The starting design was a 91-residue minibinder against a DUF3303 domain-containing protein from Desulfobotulus.

Target sequence: MQNIEIIRICAFNEASREEAVIKAREVIETCHNGGEGVAIWTSTDQSTDMLILLKRKGDIPIKSYSMEGLQIADYFSRFGWISHSLWQDIAPMEEKTSG

Starting binder: GKIFVSKLFILVPEDQELTEEDKEELKKQYRALIRRRKNLSEDVEIDVKIEVVTKEEYEEYAKEHPGDVMYIALPSGRKKFYVVPSDVSIN

Here is the predicted structure of the unmutated complex.
């Protein structure tokens, strides 16, 4: 079962998104896991929008934000509107066949 | 003209104030966001209504609309507001 945090940044303008992307790359480079489990996406139809996706390992309560996620969301609120949400991958039902 | 009306419910953190300057900046930033998100033409007027809510009201709404809640730090970087947009379209 996979859990992710999505930090959606709706930047004030295109310049703010550009700055946010640069800073997001810097944050990833300084994270303890060397950026593993972190992704940065920019919207193709909303030039002010971007996402920072944080993958989490293990069983973490689905209603809890990580400390890292909270710190990132707080920092990036300087660039625009923040929506911080928690998501769980819905795995397919396990197959019952044993051969 | 057409008018797009949207309410912006705001929870003000206990250690902060929402000044009239803050309200105008929030409205300005929100109008720009909505125009982009809804792909509204420049001839559509966007009327933003700010309503300050209690923590209990915010939490109740957030439970019903978890994907709608956001927050924003104003350009100073020192004030953060938790916001819930509520879109209403009037033709």
């Amino acid at each position: 079962m996979q859990n992710i945090e999505i930090i959606r940044i709706c930047a004030f303008n295109e310049a703010s998104r550009e700055e946010a992307v640069i800073k997001a790359r810097e944050v990833i480079e300084t994270c303890h896991n060397g950026g593993e489990g972190v992704a940065i996406w920019t919207s193709t139809d909303q030039s002010t929008d971007m996402l920072i996706l944080l993958k989490r390992k293990g069983d973490i309560p689905i209603k809890s934000y990580s400390m890292e996620g909270l710190q990132i969301a707080d920092y990036f609120s300087r660039f625009g509107w923040i929506s911080h949400s928690l998501w769980q991958d819905i795995a397919p039902m396990e197959e019952k066949t044993s051969g | 003209g057409k008018i797009f009306v949207s309410k912006l419910f705001i929870l003000v953190p206990e250690d902060q104030e929402l000044t009239e300057e803050d309200k105008e900046e929030l409205k300005k930033q929100y109008r720009a966001l909505i125009r982009r998100r809804k792909n509204l033409s420049e001839d559509v007027e966007i009327d933003v209504k700010i309503e300050v809510v209690t923590k209990e009201e915010y939490e109740e709404y957030a439970k019903e609309h978890p994907g709608d809640v956001m927050y924003i730090a104003l350009p100073s970087g020192r004030k953060k507001f938790y916001v819930v947009p509520s879109d209403v379209s009037i033709n």

All structures and effects described here are predictions from a structural model, plausible but not verified by experiment.

The binder met the target mainly through its first helix and third strand. Binder residues Q29, Y30, L33, M70, I72 and V83 gathered around target W81, while binder Y71 paired its backbone with that of target I82. Farther along the helix, R36 and R37 reached target T48 and D49, and K80, in a binder loop, formed a salt bridge with target D74. Each variant was made from the template, meaning the best design so far.

The first variant combined L26Q, Y71H and K80R. L26 had grazed target W81, and K80 had paired with target D74. Y71 had rested against target A73, S77 and I82 and hydrogen-bonded to the backbone of A73 and D74. After these substitutions, the binder showed a predicted loss in affinity. It could not be placed reliably on the target, so the loss could not be traced to any one change.

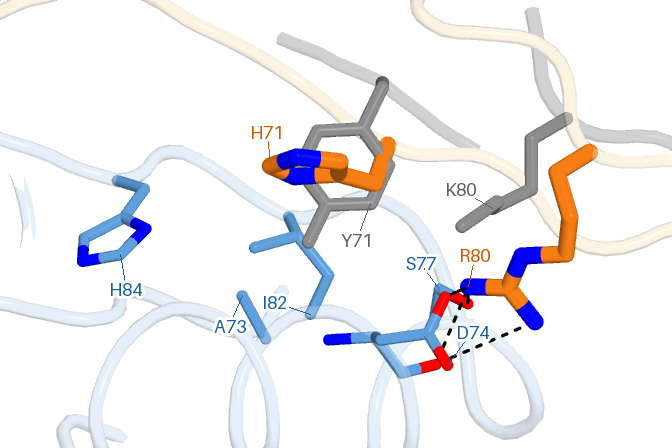
Y71H and K80R near target A73, D74, S77 and I82, with old side chains in gray, new ones in orange and target residues in blue. Each close-up shows one of several predicted models, with close polar atoms joined by dashes; the text goes by what most predictions agree on, which may be fewer bonds.

L8M, Y30M and I72E changed three neighbours of target W81: L8 had brushed it, Y30 had pressed against it, and I72 had touched both it and target F12. Judged against the template, the set conferred diminished binding in the model. No dependable pose emerged. A charge beside those aromatic rings may have been costly, although I72E was not tested alone.

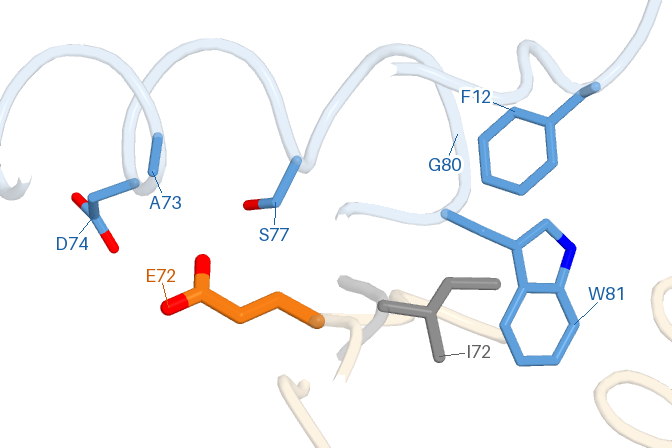
I72E, laid onto the earlier design's pose, near target F12, S77, G80 and W81.

L26Y enlarged a helix residue at the fringe of target W81. Predicted affinity decreased relative to the template. The binding geometry became uncertain. Since leucine had made so little contact, the bulkier ring may have disturbed the binder's own packing.

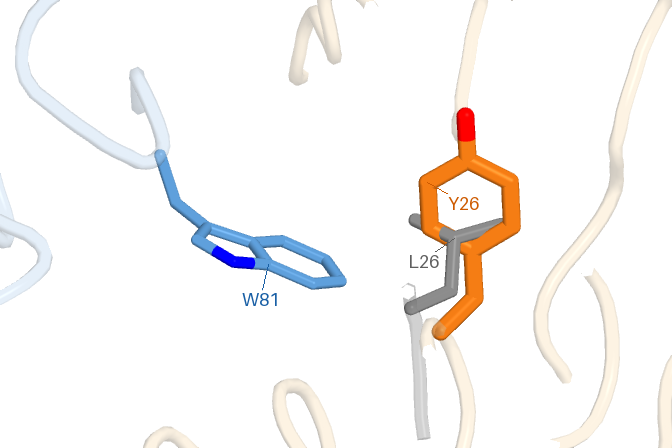
L26Y beside target W81.

Q29R replaced a helix glutamine that lay against target F12 and W81. The substitution was computed to be roughly binding-neutral. Arginine touched the same rings, suggesting that its aliphatic stem could stand in for that of glutamine while its charge added little. The template kept Q29.

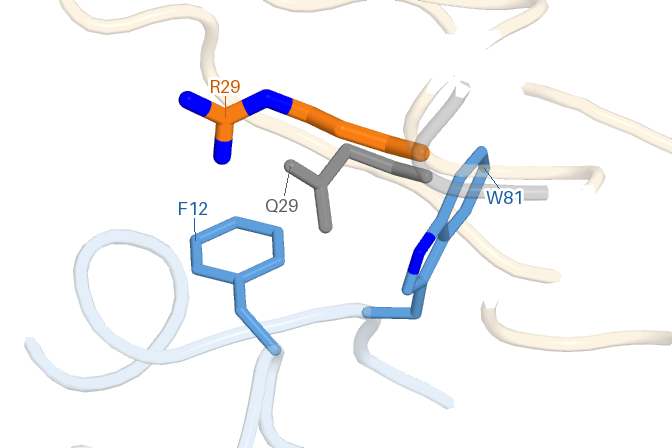
Q29R beside target F12 and W81.

L8A, Y71N and K80M altered a light contact with target W81, the ring lying on target A73, S77 and I82, and the salt bridge to target D74. This variant showed reduced binding in the prediction and had no trustworthy pose. Methionine cannot form a salt bridge and the smaller side chains offer less packing, but their separate costs remained unknown.

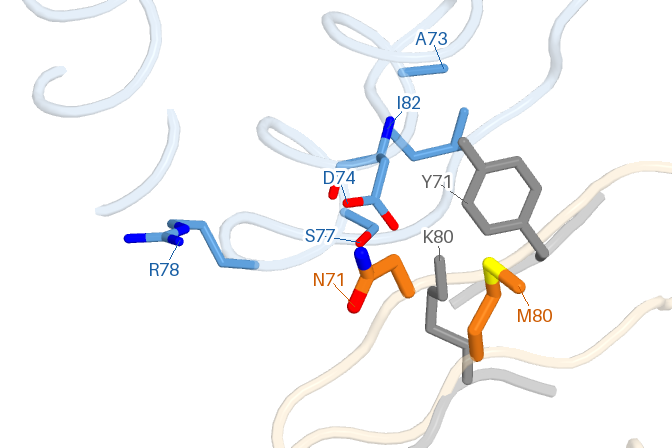
Y71N and K80M, superimposed on the earlier design's pose, near target A73, D74, S77 and I82.

R36F replaced a helix arginine that leaned on target T48 and hydrogen-bonded both to it and to the backbone of target A11. After R36F, the binder was expected to lose affinity. Its placement was unresolved. Phenylalanine has no side-chain hydrogen-bond donors, which probably made it a poor partner for these polar groups.

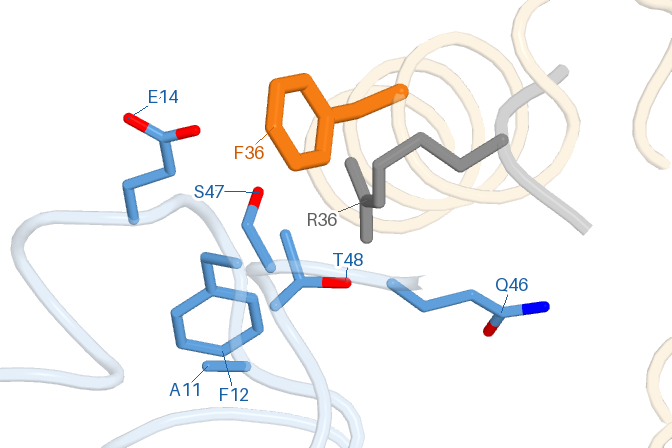
R36F near target A11, F12, Q46 and T48.

R37I changed the adjacent arginine, which formed a salt bridge with target D49 but also sat near the like charge of target R8. Compared with the template, it conferred weaker predicted binding. The model gave no firm pose. Isoleucine would remove any repulsion, but a branched, nonpolar side chain presumably had little to offer this charged patch.

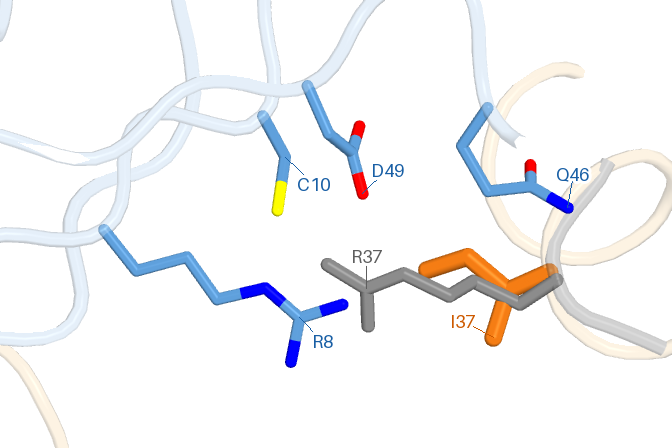
R37I, laid onto the earlier design's pose, near target R8, C10, Q46 and D49.

Q29L returned to the glutamine lying against target F12 and W81. Modelled affinity increased, and this variant became the template. Leucine touched the same residues, probably doing better because a wholly nonpolar side chain suits aromatic faces more than an amide or a charged tip does. The gain came even though binder R37 lost its salt bridge to target D49.

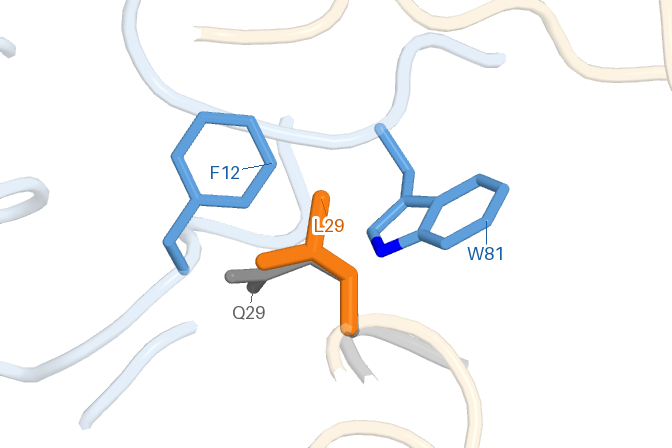
Q29L beside target F12 and W81.

R37H replaced an arginine now left with only its proximity to target R8. The substitution was a predicted gain for binding and joined L29 in the template. Histidine nestled against target C10 and Q46 and hydrogen-bonded to target D49. A compact, mostly neutral ring likely eased the repulsion while supplying a polar bond that isoleucine could not.

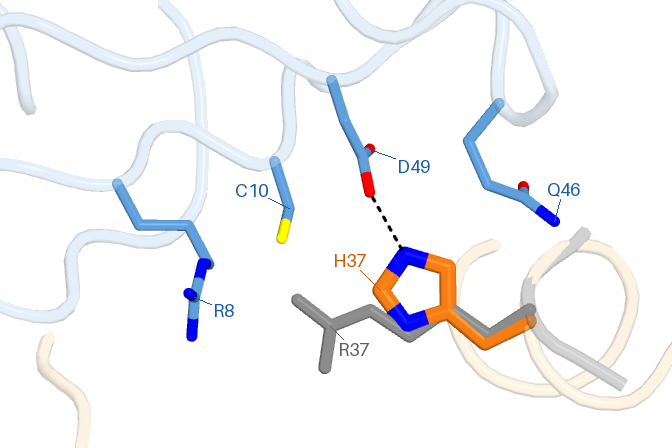
R37H among target R8, C10, Q46 and D49.

Y30I, R36V and I72M came together. Y30 had touched target W81, and I72 both F12 and W81. In this template, R36 hydrogen-bonded to target T48 and the backbone of target A11 and F12, while its own backbone bonded to target Q46. The variant showed greatly reduced binding in the model, with no reliable pose. Losing the arginine's bonds was a plausible cause, in keeping with R36F, though altered packing around W81 could also have contributed.

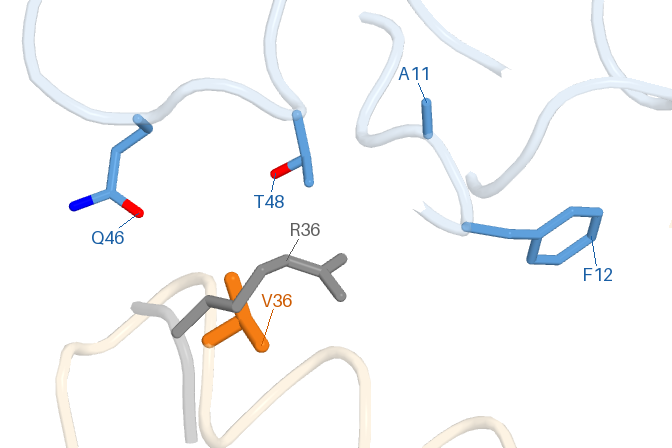
R36V near target A11, F12, Q46 and T48.

Y71R exchanged the strand tyrosine that lay on target A73, S77 and I82 and bonded to the backbone of A73 and D74. Afterward, the binder showed approximate parity with the template in predicted affinity, and the change was not kept. Arginine retained only the packing and backbone pairing with I82. Elsewhere, binder L8 gained contact with target W81 as binder M70 lost it, and binder H37 left target Q46. The tyrosine ring thus seemed dispensable, perhaps because the backbone pairing mattered more.

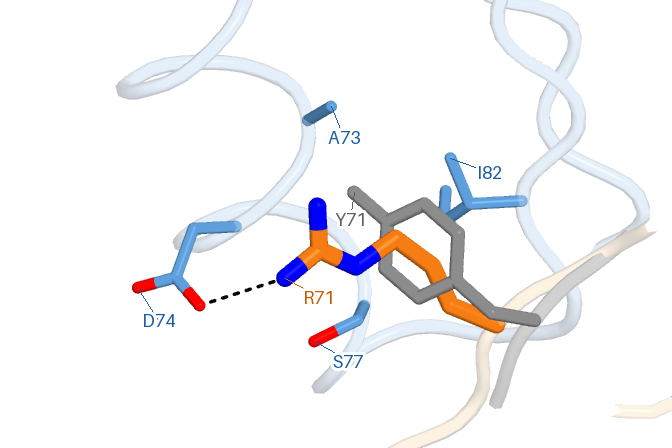
Y71R near target A73, D74, S77 and I82.

A73G removed the methyl group from a binder loop residue that touched target S77. Judged against the template, it conferred essentially no change in computed binding, so alanine stayed. Glycine made a backbone-to-backbone hydrogen bond with S77, which may have offset the lost packing.

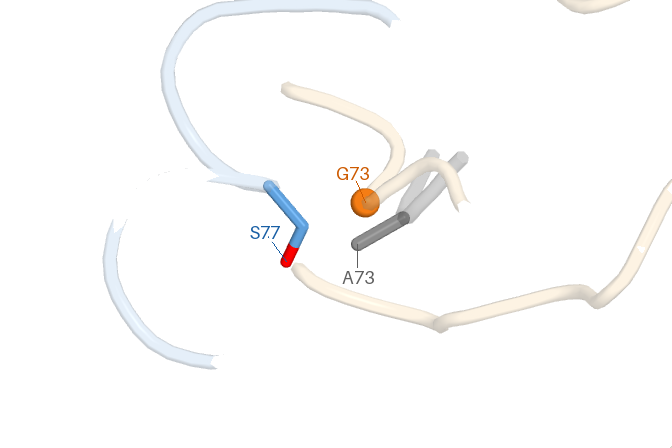
Binder A73G beside target S77.

L33K, R36A and I72A replaced the leucine on target C10 and W81, the arginine bonded to target A11, F12 and T48, and the isoleucine on target F12 and W81. Predicted affinity decreased sharply, and the model could not settle on a bound arrangement. A charge in the nonpolar cluster, missing hydrogen bonds and lost packing were all possible causes, which this variant could not separate.

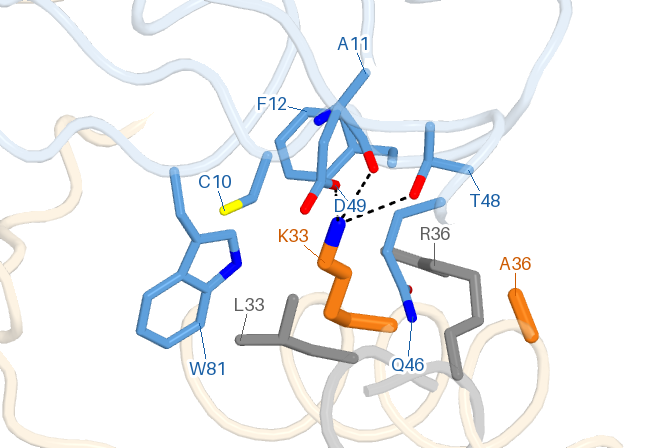
L33K and R36A near target C10, A11, F12, T48 and W81.

L26V, L33V and K80H shortened two helix leucines, the first skimming target W81 and the second resting on C10 and W81, and replaced the lysine paired with target D74. The combination was a large predicted loss for binding. Its contacts could not be assigned with confidence. Valine may have fallen short of the target surface, and histidine would be an unreliable salt-bridge partner.

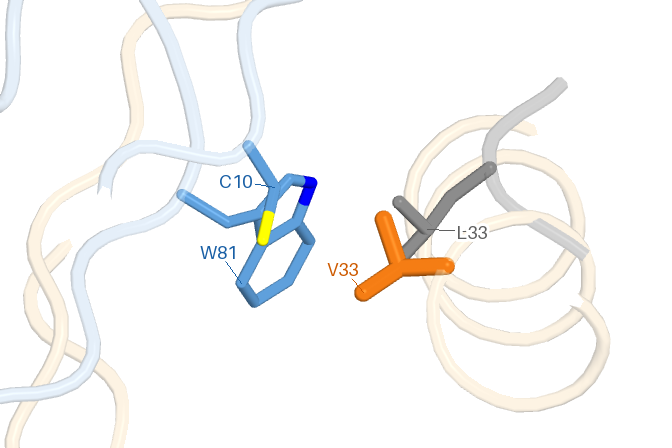
L33V beside target C10 and W81.

H37Q replaced the histidine that touched target C10 and Q46 and bonded to target D49. The variant showed reduced binding in the prediction. Glutamine made only glancing contact with target R8, C10 and Q46, and the D49 bond was gone. Polarity alone was apparently insufficient, and the rigid ring may have been better at both packing and aiming a hydrogen bond.

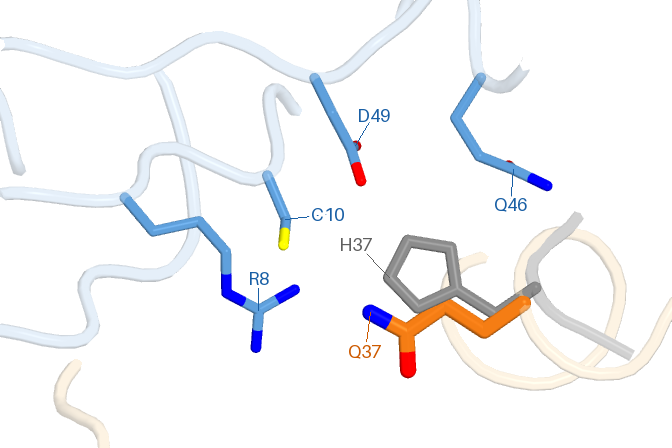
H37Q among target R8, C10, Q46 and D49.

L29Y, Y71Q and I72T changed the leucine and isoleucine that each touched target F12 and W81, along with the tyrosine beside target A73, D74, S77 and I82. After these substitutions, the binder showed a predicted gain in affinity, and all three were kept. Y29 lay against both aromatic rings. Q71 kept the backbone pairing with I82 and touched target A73 and I82. T72 gave up F12 but stayed on W81 and hydrogen-bonded to the backbone of target S77 and G80.

Nearby, binder A73 gained a backbone bond to target S77, binder L74 reached target F12, and binder K80 met S77, while binder R36 and H37 lost their contacts with target Q46. Aromatic packing and a more closely bonded strand and loop could explain the gain, but no single substitution could be credited.

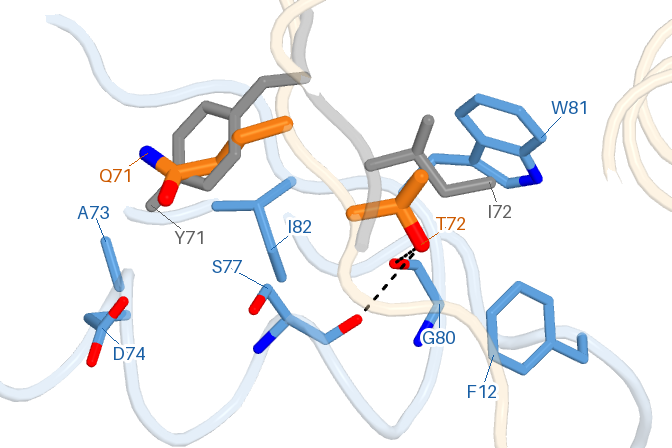
Y71Q and I72T near target F12, A73, S77, G80, W81 and I82.

That variant was the best design overall. Carrying Q29Y, R37H, Y71Q and I72T relative to the start, it had a confidently modelled interface and was predicted to bind far better than the starting design.

Final binder: GKIFVSKLFILVPEDQELTEEDKEELKKYYRALIRRHKNLSEDVEIDVKIEVVTKEEYEEYAKEHPGDVMQTALPSGRKKFYVVPSDVSIN

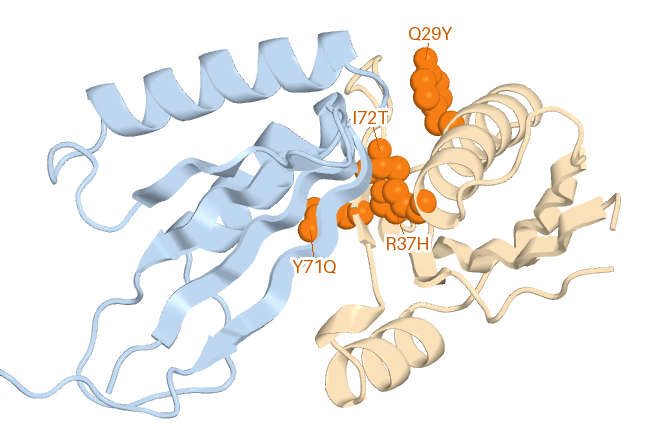
The whole final complex, with the target in pale blue, the binder in pale orange and side chains that differ from the start as orange spheres.

The predictions favored a binder that covered target W81 and F12 with largely nonpolar surface, supplied by Y29, Y30, L33, M70, L74, P75 and V83. Binder position 29 did better with leucine than with glutamine or arginine, and held tyrosine in the best combination. Along the target's strand, backbone pairing with I82 appeared more important than a ring at binder position 71, and the best design used a small hydroxyl side chain at 72 to reach the target backbone. At the polar margins, the predictions favored arginine at binder position 36 for target T48 and the nearby backbone, and histidine at 37 for target C10 and D49, with lysine retained at 80 opposite target D74.

They disfavored tyrosine at binder position 26, nonpolar replacements for R36, and isoleucine or glutamine at 37. Charges at 33 or 72, a shorter side chain at 33, and replacement of Y30 or K80 also looked best avoided, although that evidence came only from combined substitutions.